# Side-chain recognition between a minibinder and a Clostridium dUTPase

The starting design was an 85-residue minibinder that sat with its first and third helices against a largely helical surface of a dUTPase family protein from Clostridium. All structures and effects on binding described here were predicted by computation, not measured.

Target sequence: MFVNDLFKEQKEFDEKLRINPELTEYKIKARKNLELHVKLSDLANATQCFAYTEDVLPSINDTTIFSKYLDCLRQVLSIGITNHYDNLAELFAQPTEDCLSDQFLNLYIDINDLIISRSEDHFKTLFEDLLTLGSTLGFSEDKIKGGLEKTFN

Starting design: GILGRIDRLLRRIAGFLANLDETGALPPEEIRRLEEAAARLKERAAANRQNQPVLEEVEAELKGILAFLVPAFRANFERQKREAQ

This is the structural model for those sequences.
Amino acid sequence: MFVNDLFKEQKEFDEKLRINPELTEYKIKARKNLELHVKLSDLANATQCFAYTEDVLPSINDTTIFSKYLDCLRQVLSIGITNHYDNLAELFAQPTEDCLSDQFLNLYIDINDLIISRSEDHFKTLFEDLLTLGSTLGFSEDKIKGGLEKTFN
Amino acid sequence: GILGRIDRLLRRIAGFLANLDETGALPPEEIRRLEEAAARLKERAAANRQNQPVLEEVEAELKGILAFLVPAFRANFERQKREAQ
């Protein structure tokens, strides 16, 4: 998936945000990372990927799942811009045999790896694992790009 | 599967080494040595895709490299936190 234009759109969106002027750049980055954890958990809740009992599950709403998935992607784009990783041109969903719950666990690991050891390699791993999750959820690249474009307007 | 776990270990190690190299937390010769060790383990796994005992050794050695890096990346994180205050 080509990501150049997605970074450009997110950058324009981020430039319009009113940021608390008392926060240092370090604290803003920390808040963005924490917010990604929250958004990923909202997505996990929408999928019910953690259910392991025989209880009746709530209804699954694909529109809600897709909305929460796009929230995660936008947060990752914003984190990339803040850390200057927005020069990446193309990223790929990778083939996986991991179930949905294992993919979520790996995504939490990816976020924490980036927090404790900032690098473009960790950011790329996070982003590509999120693209892989989108593929597992059944979202095409065209659907994702179209959905993100609507959120930027 | 074990090949997927090995691939993930390789990707994580590359990320930590890139940070330690960029921040100067390990000497360049140490970074190069560890990159070469990881590269050899990657090739060994590729040559032995159906050899479970060899793949288990590769996985264990990669976990050893990651564990060796733990004190270095924790120290970097704490340093960055102090410098931001």

Binder helix 1 supplied most of the interface. Its R8, R11 and R12 formed salt bridges with an acidic patch comprising target D110, D113 and D129, while its G15, F16 and N19 lay around the target's S117–S119 loop. On binder helix 3, F73 and F77 covered the target's I115/I116 patch, and K81 and A84 rested against target Y26.

Each mutant was compared with the parent sequence, meaning the best design up to that point.

## 1. F16L

Binder F16, on helix 1, nestled among target D113, I116, S117 and H122. With leucine in its place, computed binding went down. The mutant could not be placed reliably on the target, so its contacts were uncertain, but leucine may have lacked the broad, flat surface needed to span this site.

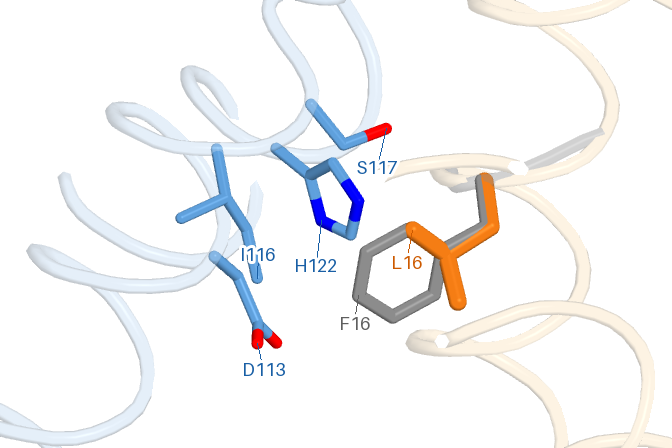
F16L overlaid on the parent's pose near D113, I116, S117 and H122, with the old side chain gray, the new one orange and target residues blue. In every panel, a dashed line is a polar contact in that particular model; the text counts only contacts that most of the models share.

## 2. R11T

Threonine replaced R11 of helix 1, the salt-bridge partner of target D129. Computed binding went down, and no dependable pose emerged. A short, neutral side chain probably could not replace arginine's reach and charge at the acidic patch.

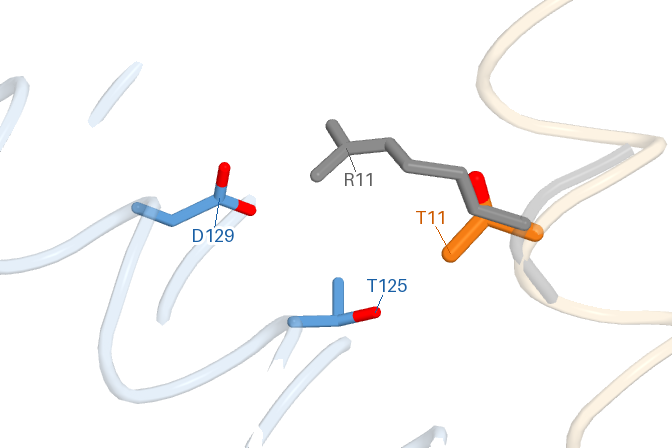
R11T beside target T125 and D129.

## 3. F77Y

On helix 3, F77 lay against target I115 and I116. Changing it to tyrosine sent computed binding up sharply. The ring kept both isoleucine contacts and added a hydrogen bond to target Y26, while binder N19 gained a hydrogen bond to target S117 and lost its packing against R118. The hydroxyl probably helped by adding a polar contact at no cost in nonpolar packing. This mutant became the parent sequence.

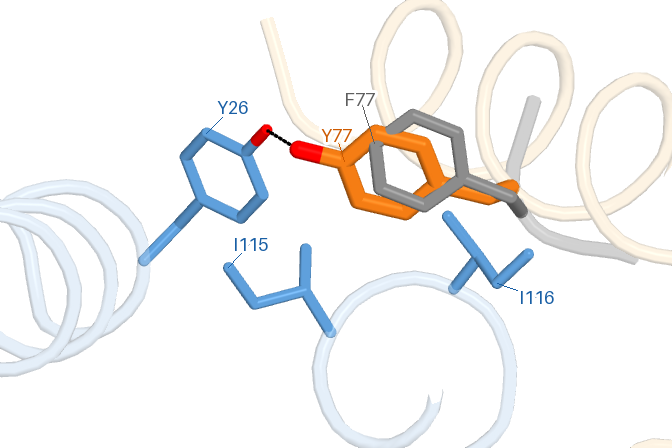
F77Y with target Y26, I115 and I116.

## 4. R74Y

R74 of helix 3, which only grazed target N112 and I116, was changed to tyrosine. Computed binding went down steeply. Y74 found no lasting contact, and three nearby interactions disappeared: binder N19's hydrogen bond to target S117, binder F73's packing on that serine, and binder K81's packing on target Y26. The cost seemed indirect, perhaps arising from a shift in how the helix sat.

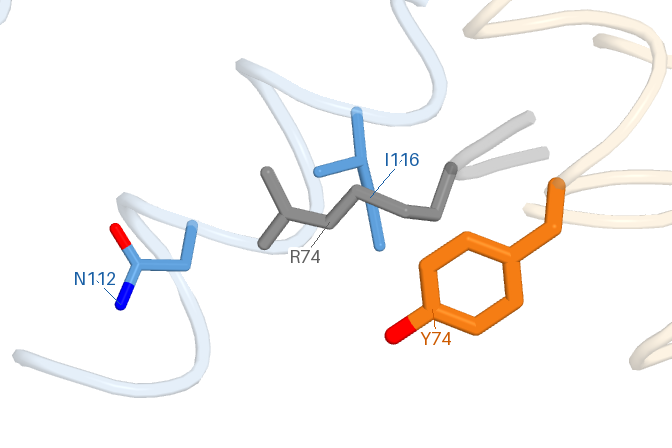
R74Y near target N112 and I116.

## 5. A14L

A14 of helix 1 made only glancing contact with target D121. Leucine here drove computed binding far down. It engaged D121 no better, and binder N19 and F73 lost, respectively, a hydrogen bond and packing with target S117. A likely reason was that leucine brought bulk near a carboxylate without offering it a polar partner.

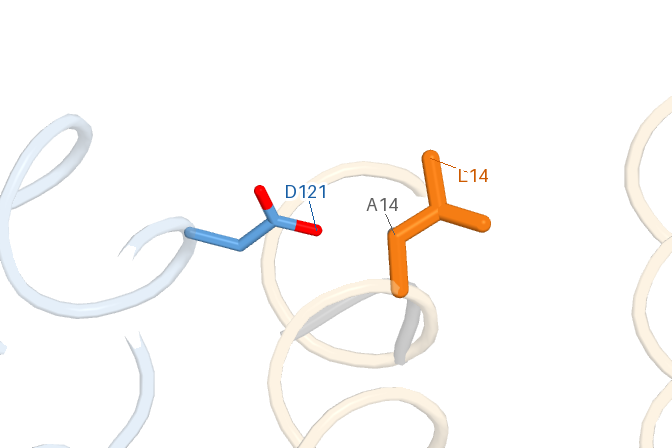
A14L next to target D121.

## 6. K81R

Arginine was substituted for K81, which leaned on target Y26 from helix 3. Although the charge was conserved, computed binding went down. R81 still rested on Y26, so the local contact did not explain the decline. Elsewhere, binder N19 lost its hydrogen bond to target S117.

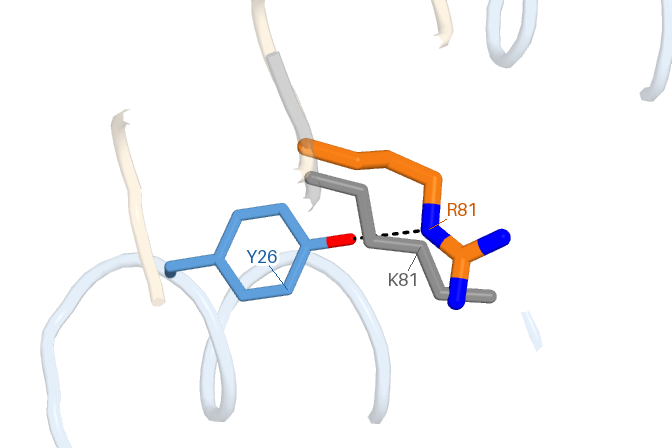
K81R alongside target Y26.

## 7. R12Y

R12 of helix 1 touched target I109 and paired with target D113. Its mutation to tyrosine brought computed binding down heavily and left the bound arrangement uncertain. The loss of a flexible, positively charged side chain among several target aspartates was the likely cause.

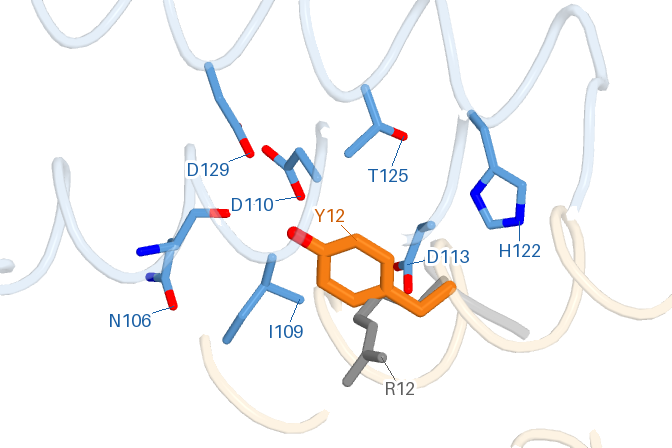
R12Y superimposed on the parent's pose, with target residues including I109, D110, D113 and D129.

## 8. R74V

Valine took the place of binder R74, at the fringe of target N112 and I116. Computed binding went down. V74 made no consistent contact, and the same interactions of binder N19, F73 and K81 were lost as with tyrosine. In this parent sequence, arginine may have helped its neighbors stay seated.

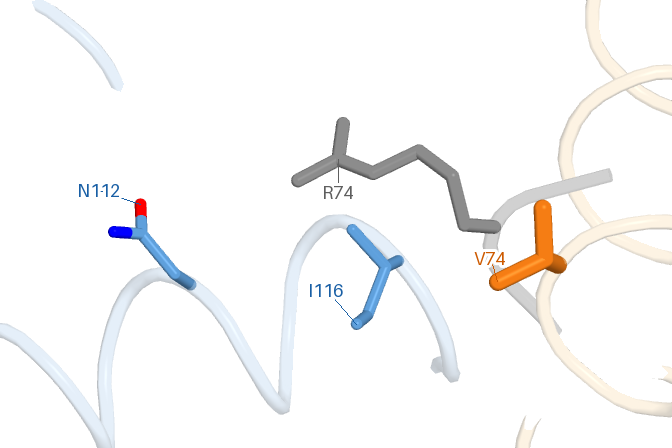
R74V with target N112 and I116.

## 9. F73W

F73 of helix 3, which in the parent sequence rested on target S117, was enlarged to tryptophan. Computed binding went a long way down, and the mutant had no trustworthy placement. The double ring may have been too large for the space beside the target loop.

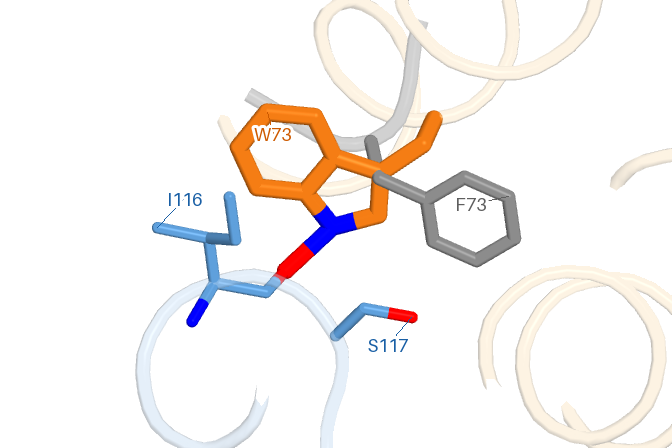
F73W beside target I116 and S117.

## 10. E22W

On helix 1, E22 skimmed target I116, S117 and R118. With tryptophan there, computed binding went down sharply. No reliable pose was available to show why, although such a large ring might have crowded the loop.

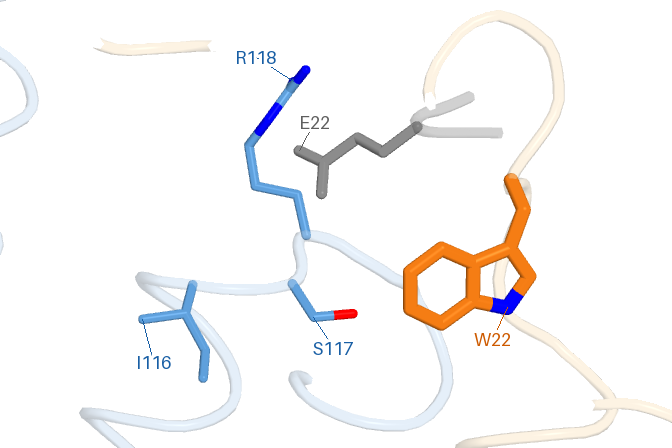
E22W laid onto the parent's pose near target I116, S117 and R118.

## 11. A14K

Lysine replaced binder A14, which scarcely reached target D121. Computed binding went up. K14 both packed against D121 and formed a salt bridge with it. Given the result with leucine, the gain probably came from placing a complementary charge on a long, flexible chain, rather than from size alone. The mutation joined F77Y in the parent sequence.

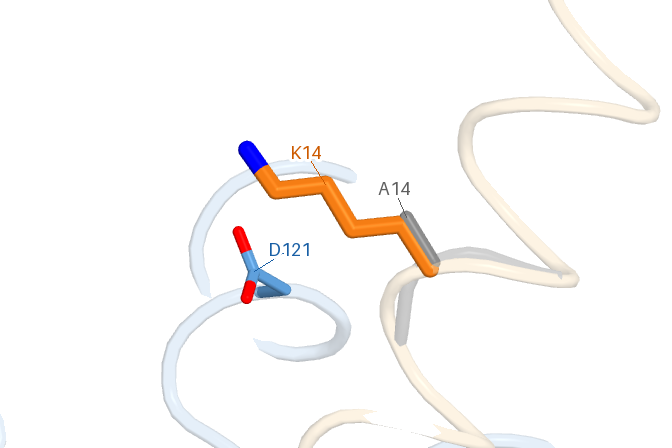
A14K next to target D121.

## 12. F73A

Binder F73, by now in contact with both target I116 and S117, was cut back to alanine. Computed binding went up, although A73 only brushed those residues. Binder N19 regained packing on target R118 and lost its hydrogen bond to S117, while binder R12 ceased to pack on target I109. These exchanges did not clearly explain the gain, but less bulk may have let the binder settle more comfortably around the loop. F73A was carried forward with A14K and F77Y.

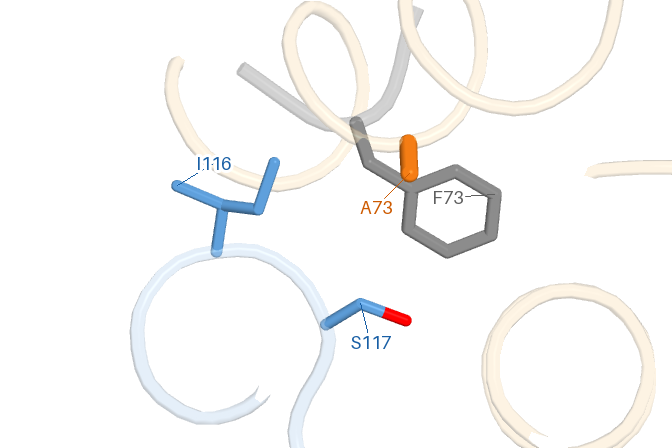
F73A with target I116 and S117.

## 13. F16Y

This mutation added a hydroxyl to binder F16, in its site among target D113, I116, S117 and H122. Computed binding held level, and phenylalanine was retained. Y16 kept all the ring's contacts and hydrogen-bonded to D113. The new bond may only have repaid the cost of removing water from the two polar groups.

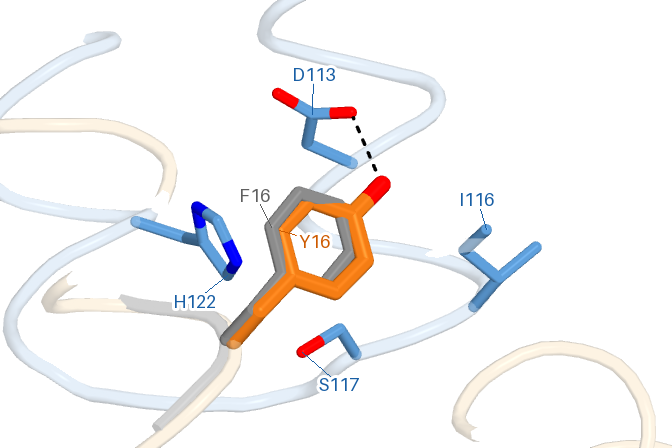
F16Y among target D113, I116, S117 and H122.

## 14. K81R

Binder K81, now only lightly touching target Y26, was changed to arginine in the updated parent sequence. Computed binding was essentially unchanged, and lysine stayed. R81 was just as loosely engaged with Y26. The contrast with mutant 6 suggested that the effect of this mutation depended on the surrounding interface.

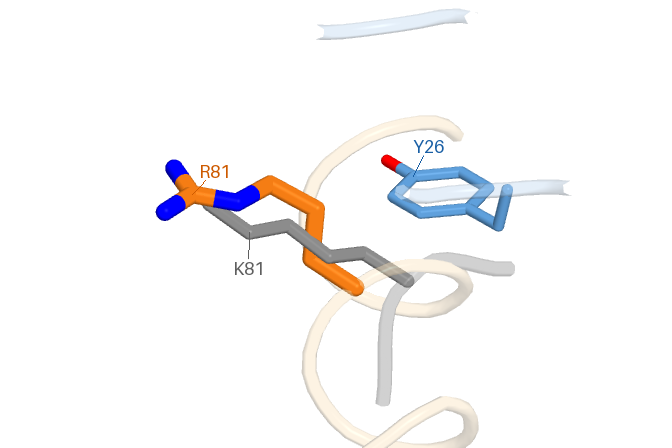
K81R near target Y26.

## 15. R74V

Binder R74 retained only a marginal contact with target I116 when valine was substituted again. This time computed binding stayed about the same, and the mutation was not kept. V74 also grazed I116, and nothing was lost elsewhere. The interactions that had disappeared in mutant 8 were already absent from this parent sequence, which may explain the tolerance.

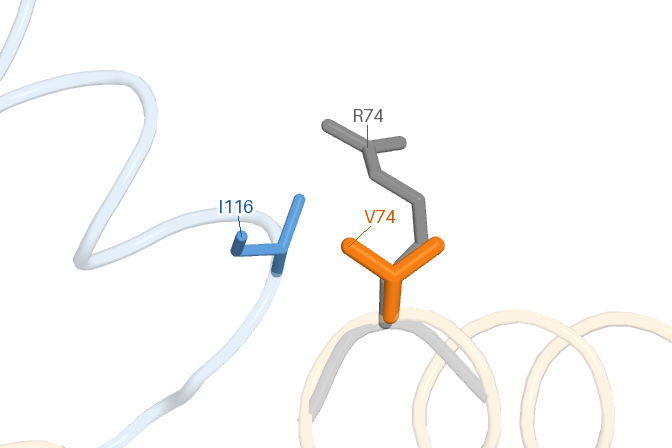
R74V beside target I116.

## 16. F16R

Arginine replaced the ring of binder F16 that lay across target D113, I116, S117 and H122. Computed binding went down steeply. R16 formed a salt bridge with D113 and preserved the backbone hydrogen bond to H122, but the packing was gone. An ion pair apparently could not make up for an aromatic face here.

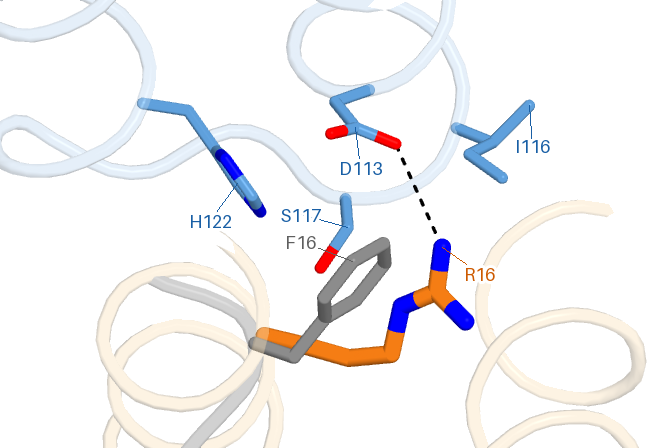
F16R with target D113, I116, S117 and H122.

## 17. K81L

Binder K81, on the edge of target Y26, was exchanged for leucine. There was no appreciable change in computed binding, so the parent sequence stood. L81 did pack against the tyrosine, but this contact near the end of helix 3 was probably too peripheral to matter much.

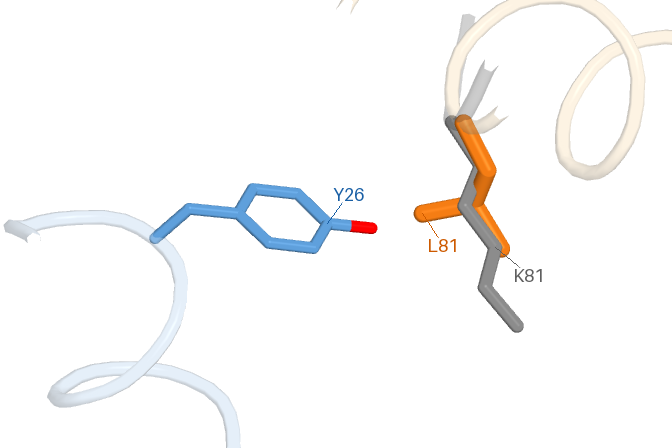
K81L alongside target Y26.

## 18. R74W

Tryptophan was introduced at binder R74, which just reached target I116. Computed binding remained about level, and arginine was kept. W74 packed against I116, and the backbone of binder G1 gained a hydrogen bond to target E97. The position evidently had room for a large ring, although the extra contacts brought no clear benefit.

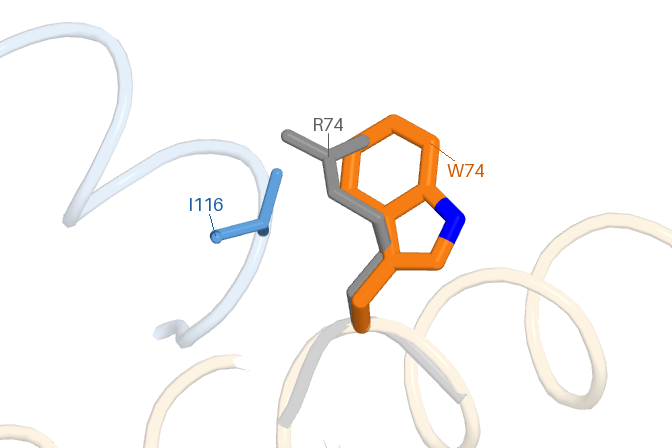
R74W next to target I116.

## 19. E22F

Binder E22, now in faint contact with target R118 alone, became phenylalanine. Computed binding neither rose nor fell appreciably, leaving the parent sequence in place. F22 made no persistent contact with the target, suggesting that the glutamate's charge was dispensable here. The difference from E22W could have reflected the smaller ring, the changed parent sequence, or both.

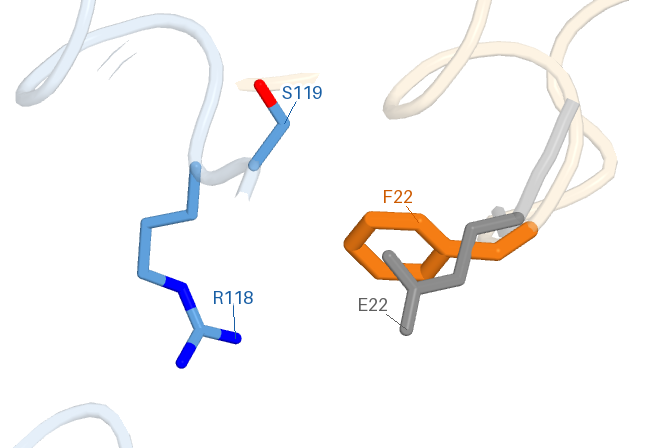
E22F near target R118 and S119.

## The final design and the target's preferences

The best design was mutant 12, A14K/F73A/F77Y, whose computed binding was far above that of the starting design and whose interface was predicted with confidence.

Final sequence: GILGRIDRLLRRIKGFLANLDETGALPPEEIRRLEEAAARLKERAAANRQNQPVLEEVEAELKGILAFLVPAARANYERQKREAQ

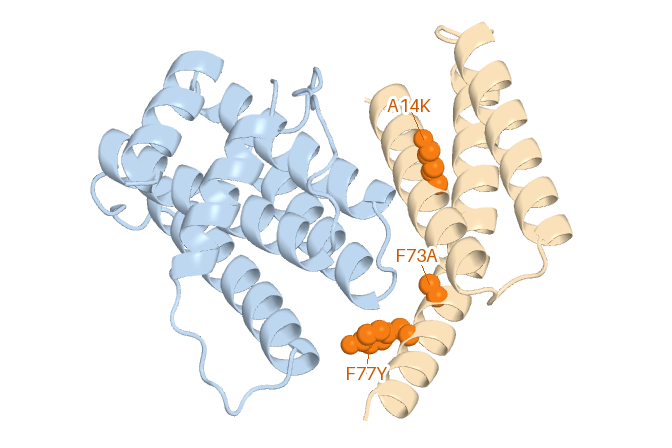
The whole final complex, with the target pale blue, the binder pale orange and side chains that differ from the start as orange spheres.

The predictions favored a positively charged face on binder helix 1, matched to the target's aspartates: R8 with D110 and D129, R11 with D129, R12 with D113, and K14 with D121. They also favored an aromatic ring at binder position 16, where phenylalanine and tyrosine served about equally. Hydrogen bonds from binder R8, G15 and N19 to target N106, S119 and R118, respectively, completed this face, although those binder positions were never varied.

On binder helix 3, the preferred residues were a small alanine at 73 and a tyrosine at 77, lying over target I115 and I116. That tyrosine's hydrogen bond to target Y26 was not evident in the final complex, so its lasting contribution was uncertain. Binder positions 22, 74 and 81 tolerated the substitutions tried in the final sequence but offered no gain, and each had been sensitive in an earlier parent sequence.

The changes to avoid, according to the predictions, were removing the binder's positive charge at 11 or 12, placing nonpolar bulk at 14, giving up the ring at 16, and putting tryptophan beside the target loop at 22 or 73.